The target was the winged helix type 3 domain-containing protein of bacterial translation elongation factor SelB.

Target sequence: MRIDEVLQRIQGEYVEMPGLRLTAAQAQRLWGFERDVCNALLGALVDAKFLAQTRDGAFIRLDGARPTRSAVVKHGQNLAAA

Starting nanobody, numbered sequentially: EVQLLESGGGEVQPGGSLRLSCAASGFTDSSHIMSWYRQAPGKQREWVSVIFGIGYTFYAESVKGRFTISRDNAKNTLYLQMSSLRAEDTAVYYCAKLGWGQGWIFGQYWGQGTLVTVKP

All structures and outcomes here were predicted by computation, not measured.

## Round 1: F106Y

The CDR3 swap F106Y was computed to be neutral. Phenylalanine and tyrosine both only grazed target Q8, so the added hydroxyl probably had little to act on. The starting design stayed in place.

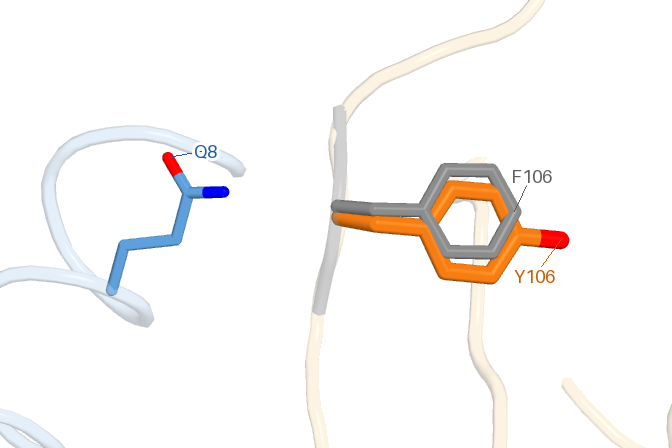
F106Y beside target Q8, with the old side chain gray, the new one orange and target residues blue. The close-ups each come from a single predicted structure, whose polar contacts are dashed; the discussion ignores those that don't recur across predictions.

## Round 2: Y56D and W104G

Together, Y56D in CDR2 and W104G in CDR3 made the nanobody far less likely to bind, by the model. Binder Y56 had rested against target D36, N39 and A40, while W104 had covered target Q11, V15 and F50. The variant could not be placed reliably and was dropped. Losing a large ring or putting a negative charge near target D36 could each have been responsible.

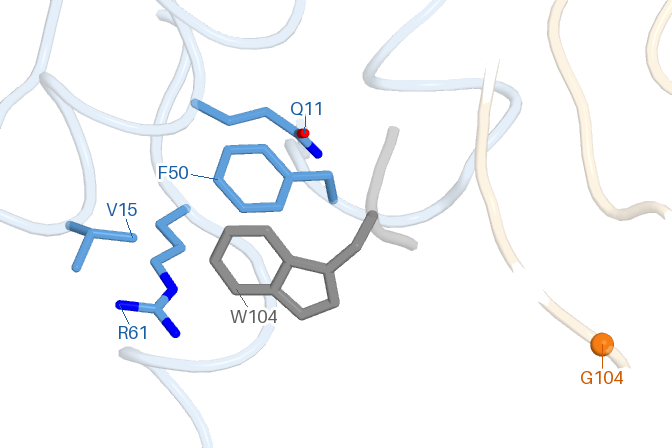
W104G laid onto the earlier pose, with target Q11, V15, F50 and R61.

## Round 3: L98I

L98I, in CDR3, was computed to be strongly favorable and became the best design so far. Leucine had contacted D4 and L7 on a target helix, and isoleucine kept both while also reaching I3. Elsewhere, binder I33 gained contact with target A44, and binder I105 lost its packing against target D4. Leucine and isoleucine are equal in size, so the gain probably came from shape, with a branch nearer the backbone fitting this patch better.

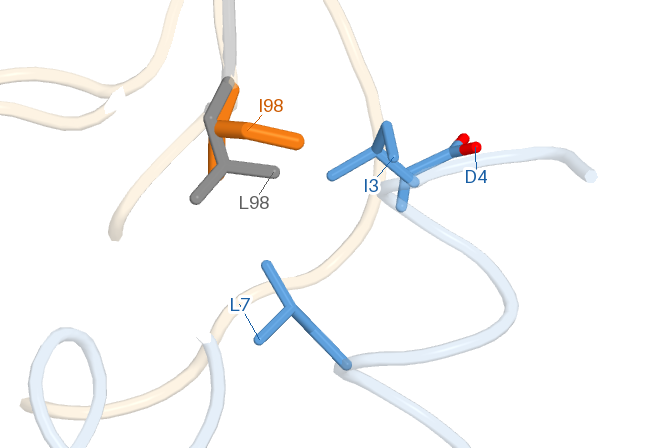
L98I against target I3, D4 and L7.

## Round 4: Y56D and I105G

Pairing Y56D with the CDR3 swap I105G was computed to be strongly unfavorable, and neither was kept. Binder Y56 had touched target A40, while I105 had packed against target L7 and made backbone hydrogen bonds to Q8 and Q11. No dependable pose emerged for the variant. Glycine removes that packing and may loosen the bonded backbone, but its effect could not be separated from the aspartate's.

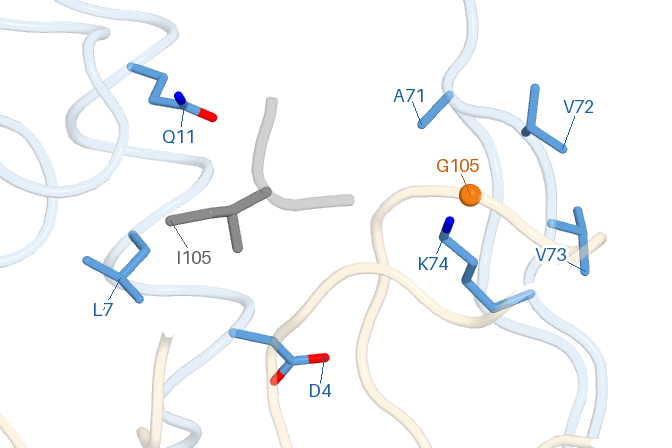
I105G laid onto the earlier pose, with target residues including D4, L7 and Q11.

## Round 5: I54S and Y56R

With I54S and Y56R in CDR2, the nanobody was more likely to bind, by the model, and both swaps were carried forward. Binder I54 had only brushed target D47, and serine found no lasting partner. At position 56, packing against target A40 gave way to a salt bridge with D36. Binder I33 also lost its contact with target A44. The charge pairing was a plausible source of the gain, though neither swap was tested alone.

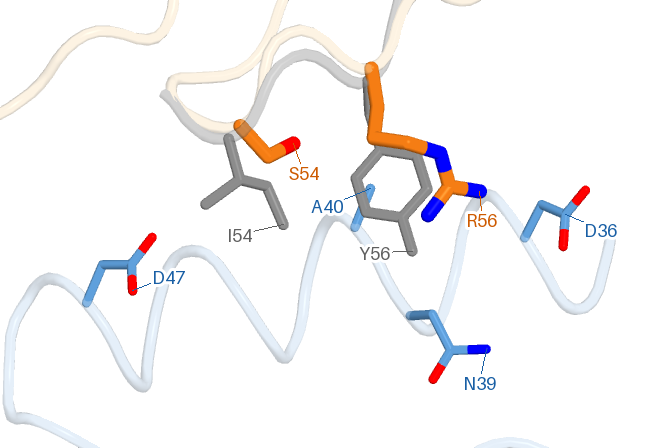
Y56R and I54S near target D36, N39, A40 and D47.

## Round 6: I98N

I98N left the nanobody far less likely to bind than the best design so far, by the model, and was discarded. Isoleucine had sat against target I3, D4 and L7, whereas the asparagine variant had no reliable placement. A polar amide probably could not replace hydrocarbon between the nonpolar side chains of target I3 and L7.

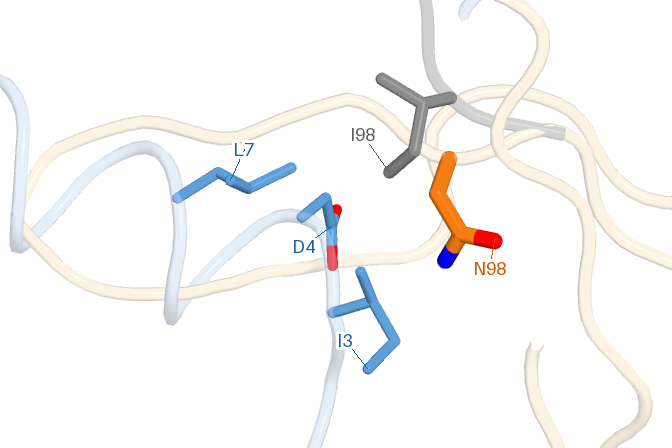
I98N laid onto the earlier pose, with target I3, D4 and L7.

## Round 7: R56F

The swap R56F was computed to be unfavorable, so arginine stayed. Phenylalanine lay against target D36, V37 and A40 but gave up the salt bridge to D36. Beside this acidic residue, a positive charge appeared to be worth more than aromatic packing.

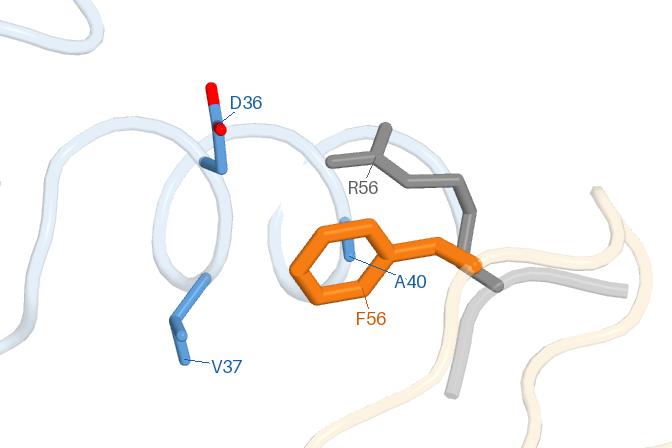
R56F beside target D36, V37 and A40.

## Round 8: Q102F

By the model, Q102F in CDR3 left the nanobody about as likely to bind as before, and it was not adopted. Glutamine had skimmed target T68 and A71, and phenylalanine made no consistent contact. This side chain seemed to lie outside the working interface.

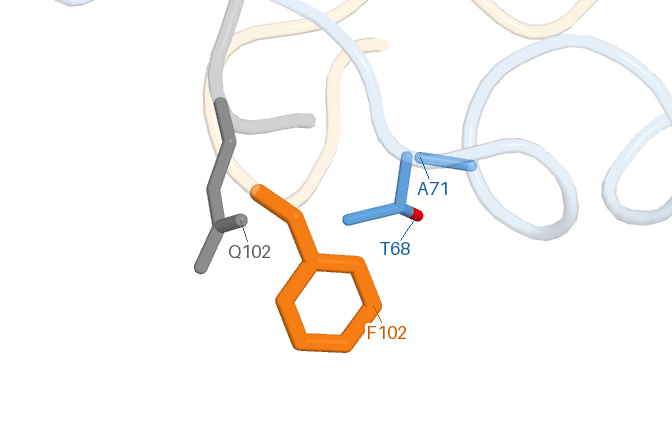
Q102F near target T68 and A71.

## Round 9: G107P and Y109W

The CDR3 pair G107P and Y109W was computed to be highly unfavorable and was set aside. Binder G107 had lightly touched target D4 and Q8, and Y109 had leaned on target L79. The variant yielded no trustworthy pose. Proline may have blocked a backbone shape that glycine allowed, or tryptophan may have been too bulky.

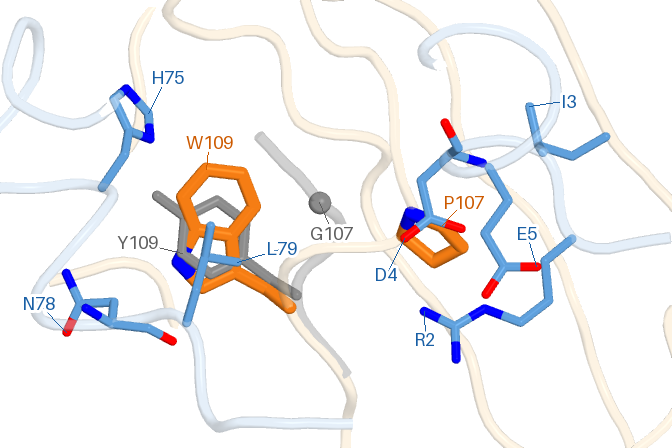
G107P and Y109W laid onto the earlier pose, with target residues including D4, H75 and L79.

## Round 10: G103R and Q108L

Combining G103R and Q108L in CDR3 made binding far less likely, by the model, and neither swap was retained. Binder G103 had made a backbone hydrogen bond to target Q11, while arginine merely grazed target A48 and K49. Leucine at 108 still packed against target D4 but lacked glutamine's side-chain and backbone hydrogen bonds to it.

The pose shifted as well. Binder Y37 lost its hydrogen bond to the backbone of target I3, and binder I105 lost its packing against target L7 and its backbone bond to Q8. New packing from binder R56 to target D36 and from binder Y109 to target V73 apparently did not compensate. The damage could not be assigned to either swap alone.

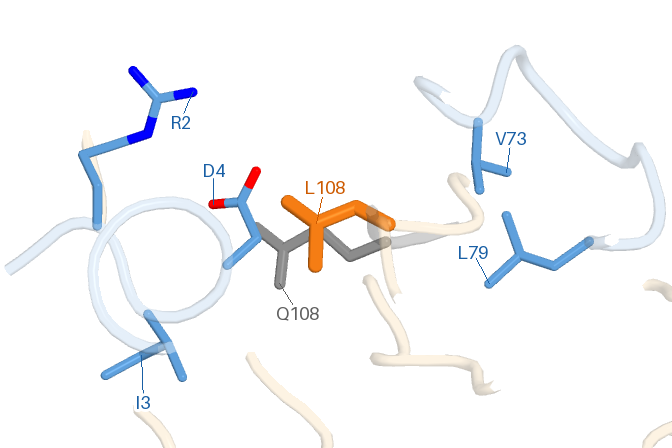
Q108L with target R2, I3, D4, V73 and L79.

## Round 11: F58L

F58L, in CDR2, was computed to be neither favorable nor unfavorable, and phenylalanine was kept. Leucine held on to target V37 and A40 but no longer reached D36. Binder R56 traded its salt bridge for packing against target A40, and binder W104 lost contact with target F50. The unchanged outcome suggested that neither the ring at 58 nor the salt bridge was indispensable.

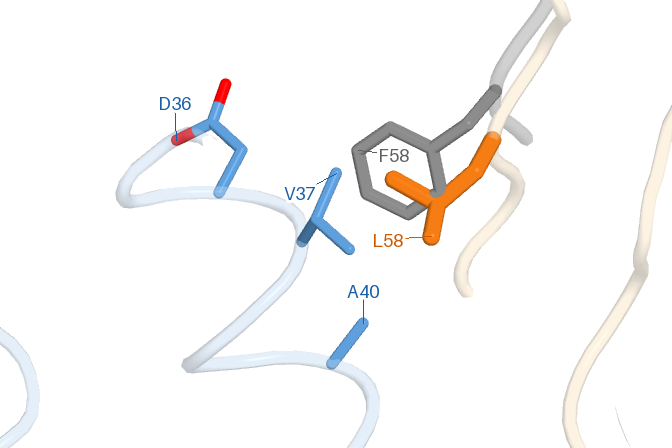
F58L against target D36, V37 and A40.

## Round 12: F52M and I98T

The nanobody carrying F52M in CDR2 and I98T was far less likely to bind, by the model, and went no further. Binder F52 had spanned target A40, L41 and A44, and methionine lost A44. Threonine at 98 kept target D4 but lost I3 and L7. The pose moved, and binder Y109 parted from target L79. Threonine branches like isoleucine but is smaller and polar, so the result was consistent with round 6, although F52M may also have contributed.

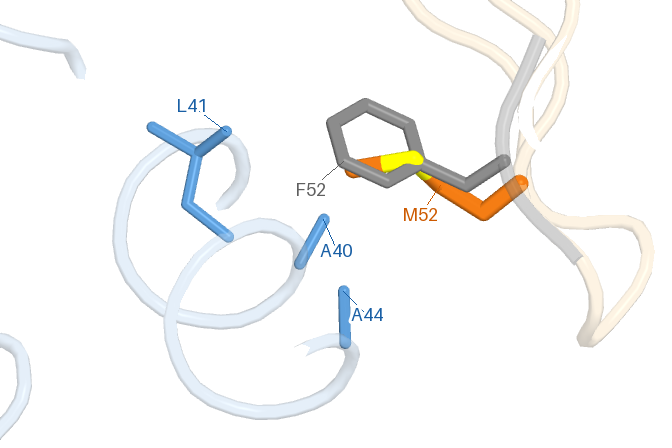
F52M against target A40, L41 and A44.

## Round 13: W100L

The CDR3 swap W100L was computed to be favorable and was added to the best design so far. Tryptophan and leucine both packed against target A48, while the pose shifted and binder Y109 lost contact with target L79. These contacts did not explain the gain, though a smaller side chain may have let the nanobody settle more comfortably.

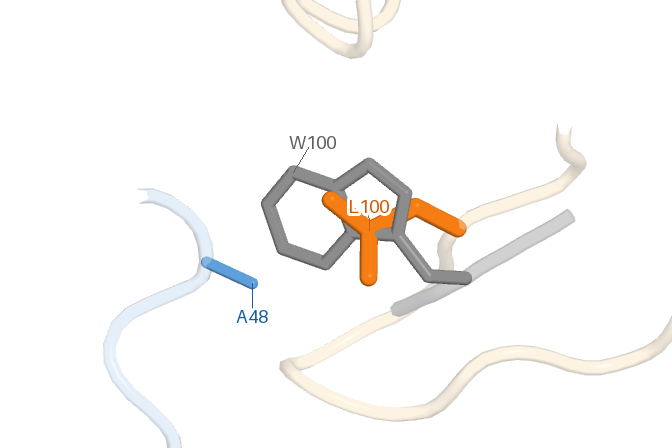
W100L beside target A48.

## Round 14: F58Y

By the model, F58Y made the nanobody far less likely to bind, so phenylalanine remained. Tyrosine preserved the packing against target D36, V37 and A40 and added a hydrogen bond to the D36 backbone. The contacts therefore gave no clear reason for the loss. One possibility was that stripping water from the hydroxyl cost more than the bond returned, a penalty that phenylalanine and leucine would both avoid.

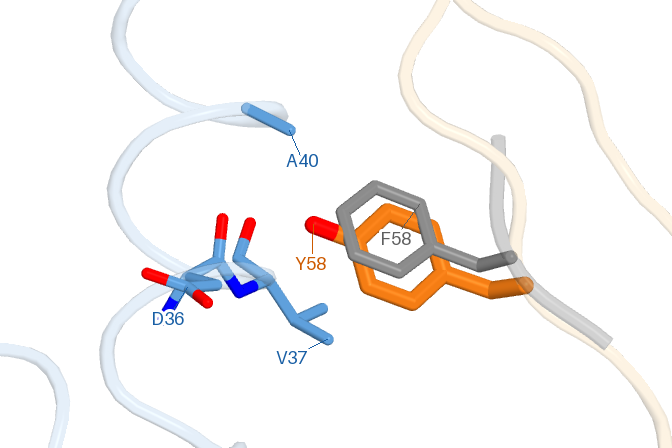
F58Y against target D36, V37 and A40.

## Round 15: I33V

I33V, in CDR1, was computed to make little difference and was not taken up. Isoleucine had made only glancing contact with target I3, L7 and A44, and valine still brushed I3 and A44. Binder I105 gained packing against target L45. Position 33 seemed too lightly engaged for one carbon to matter.

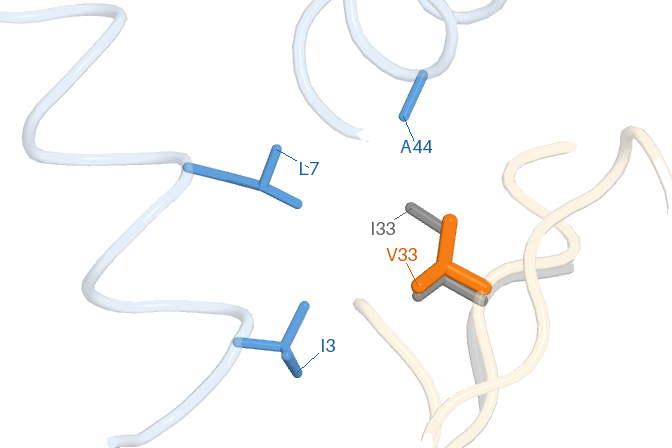
I33V near target I3, L7 and A44.

## Round 16: V50L

With V50L in CDR2, binding was less likely, by the model, and valine stayed. Both side chains contacted target I3, so the contacts left the result unexplained. The longer leucine may have crowded a target residue already surrounded by binder Y37, W47 and I98.

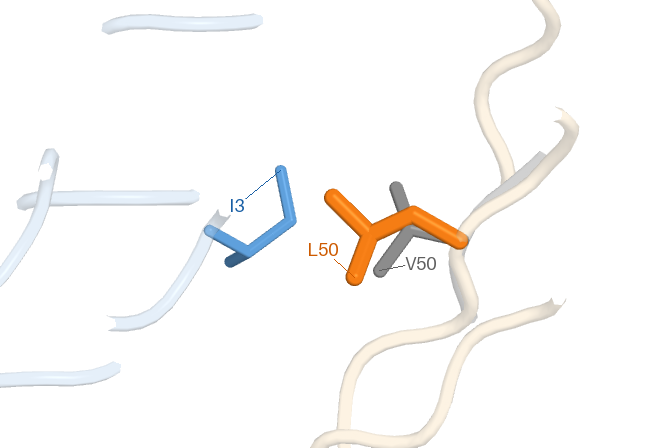
V50L against target I3.

## What the predictions favored

The best design overall carried I54S, Y56R, L98I and W100L. By the model, it was far more likely to bind than the start, and its interface was predicted with confidence.

Final sequence: EVQLLESGGGEVQPGGSLRLSCAASGFTDSSHIMSWYRQAPGKQREWVSVIFGSGRTFYAESVKGRFTISRDNAKNTLYLQMSSLRAEDTAVYYCAKIGLGQGWIFGQYWGQGTLVTVKP

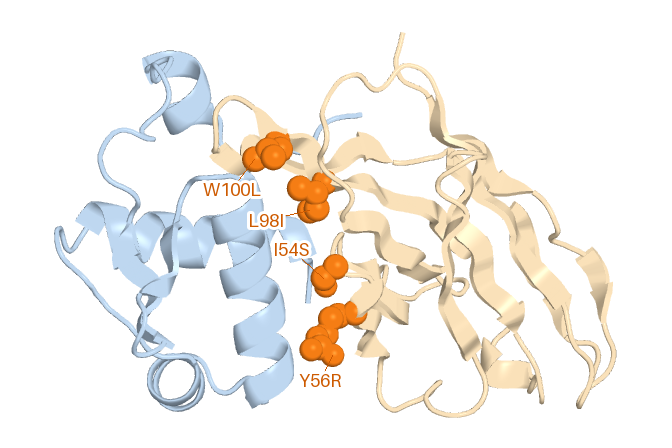
The final complex, with the target pale blue, the binder pale orange and the side chains changed from the start as orange spheres.

The predictions favored closely fitted nonpolar side chains around target I3 and L7, with isoleucine at binder position 98 and valine at 50, supported by framework Y37 and W47. Along the target's helical surface from D36 to A48, the interface rested on binder F52, phenylalanine or leucine at 58, and leucine in preference to tryptophan at 100. Arginine was favored over phenylalanine at 56, although its salt bridge was not among the final contacts.

In CDR3, binder W104 covered target Q11, V15, F50 and P67, and I105 packed against target D4, L7 and Q8. Hydrogen bonds ran from binder Q108 to target D4, from the G103 backbone to target Q11, and from the I105 backbone to target Q8 and Q11.

Binder positions 33, 102 and 106 tolerated the swaps tried. The predictions disfavored a polar residue at 98, tyrosine at 58 and leucine at 50. On the evidence of paired swaps only, they also argued against aspartate at 56, methionine at 52, glycine at 104 or 105, and the substitutions tried at 103 and 107 to 109.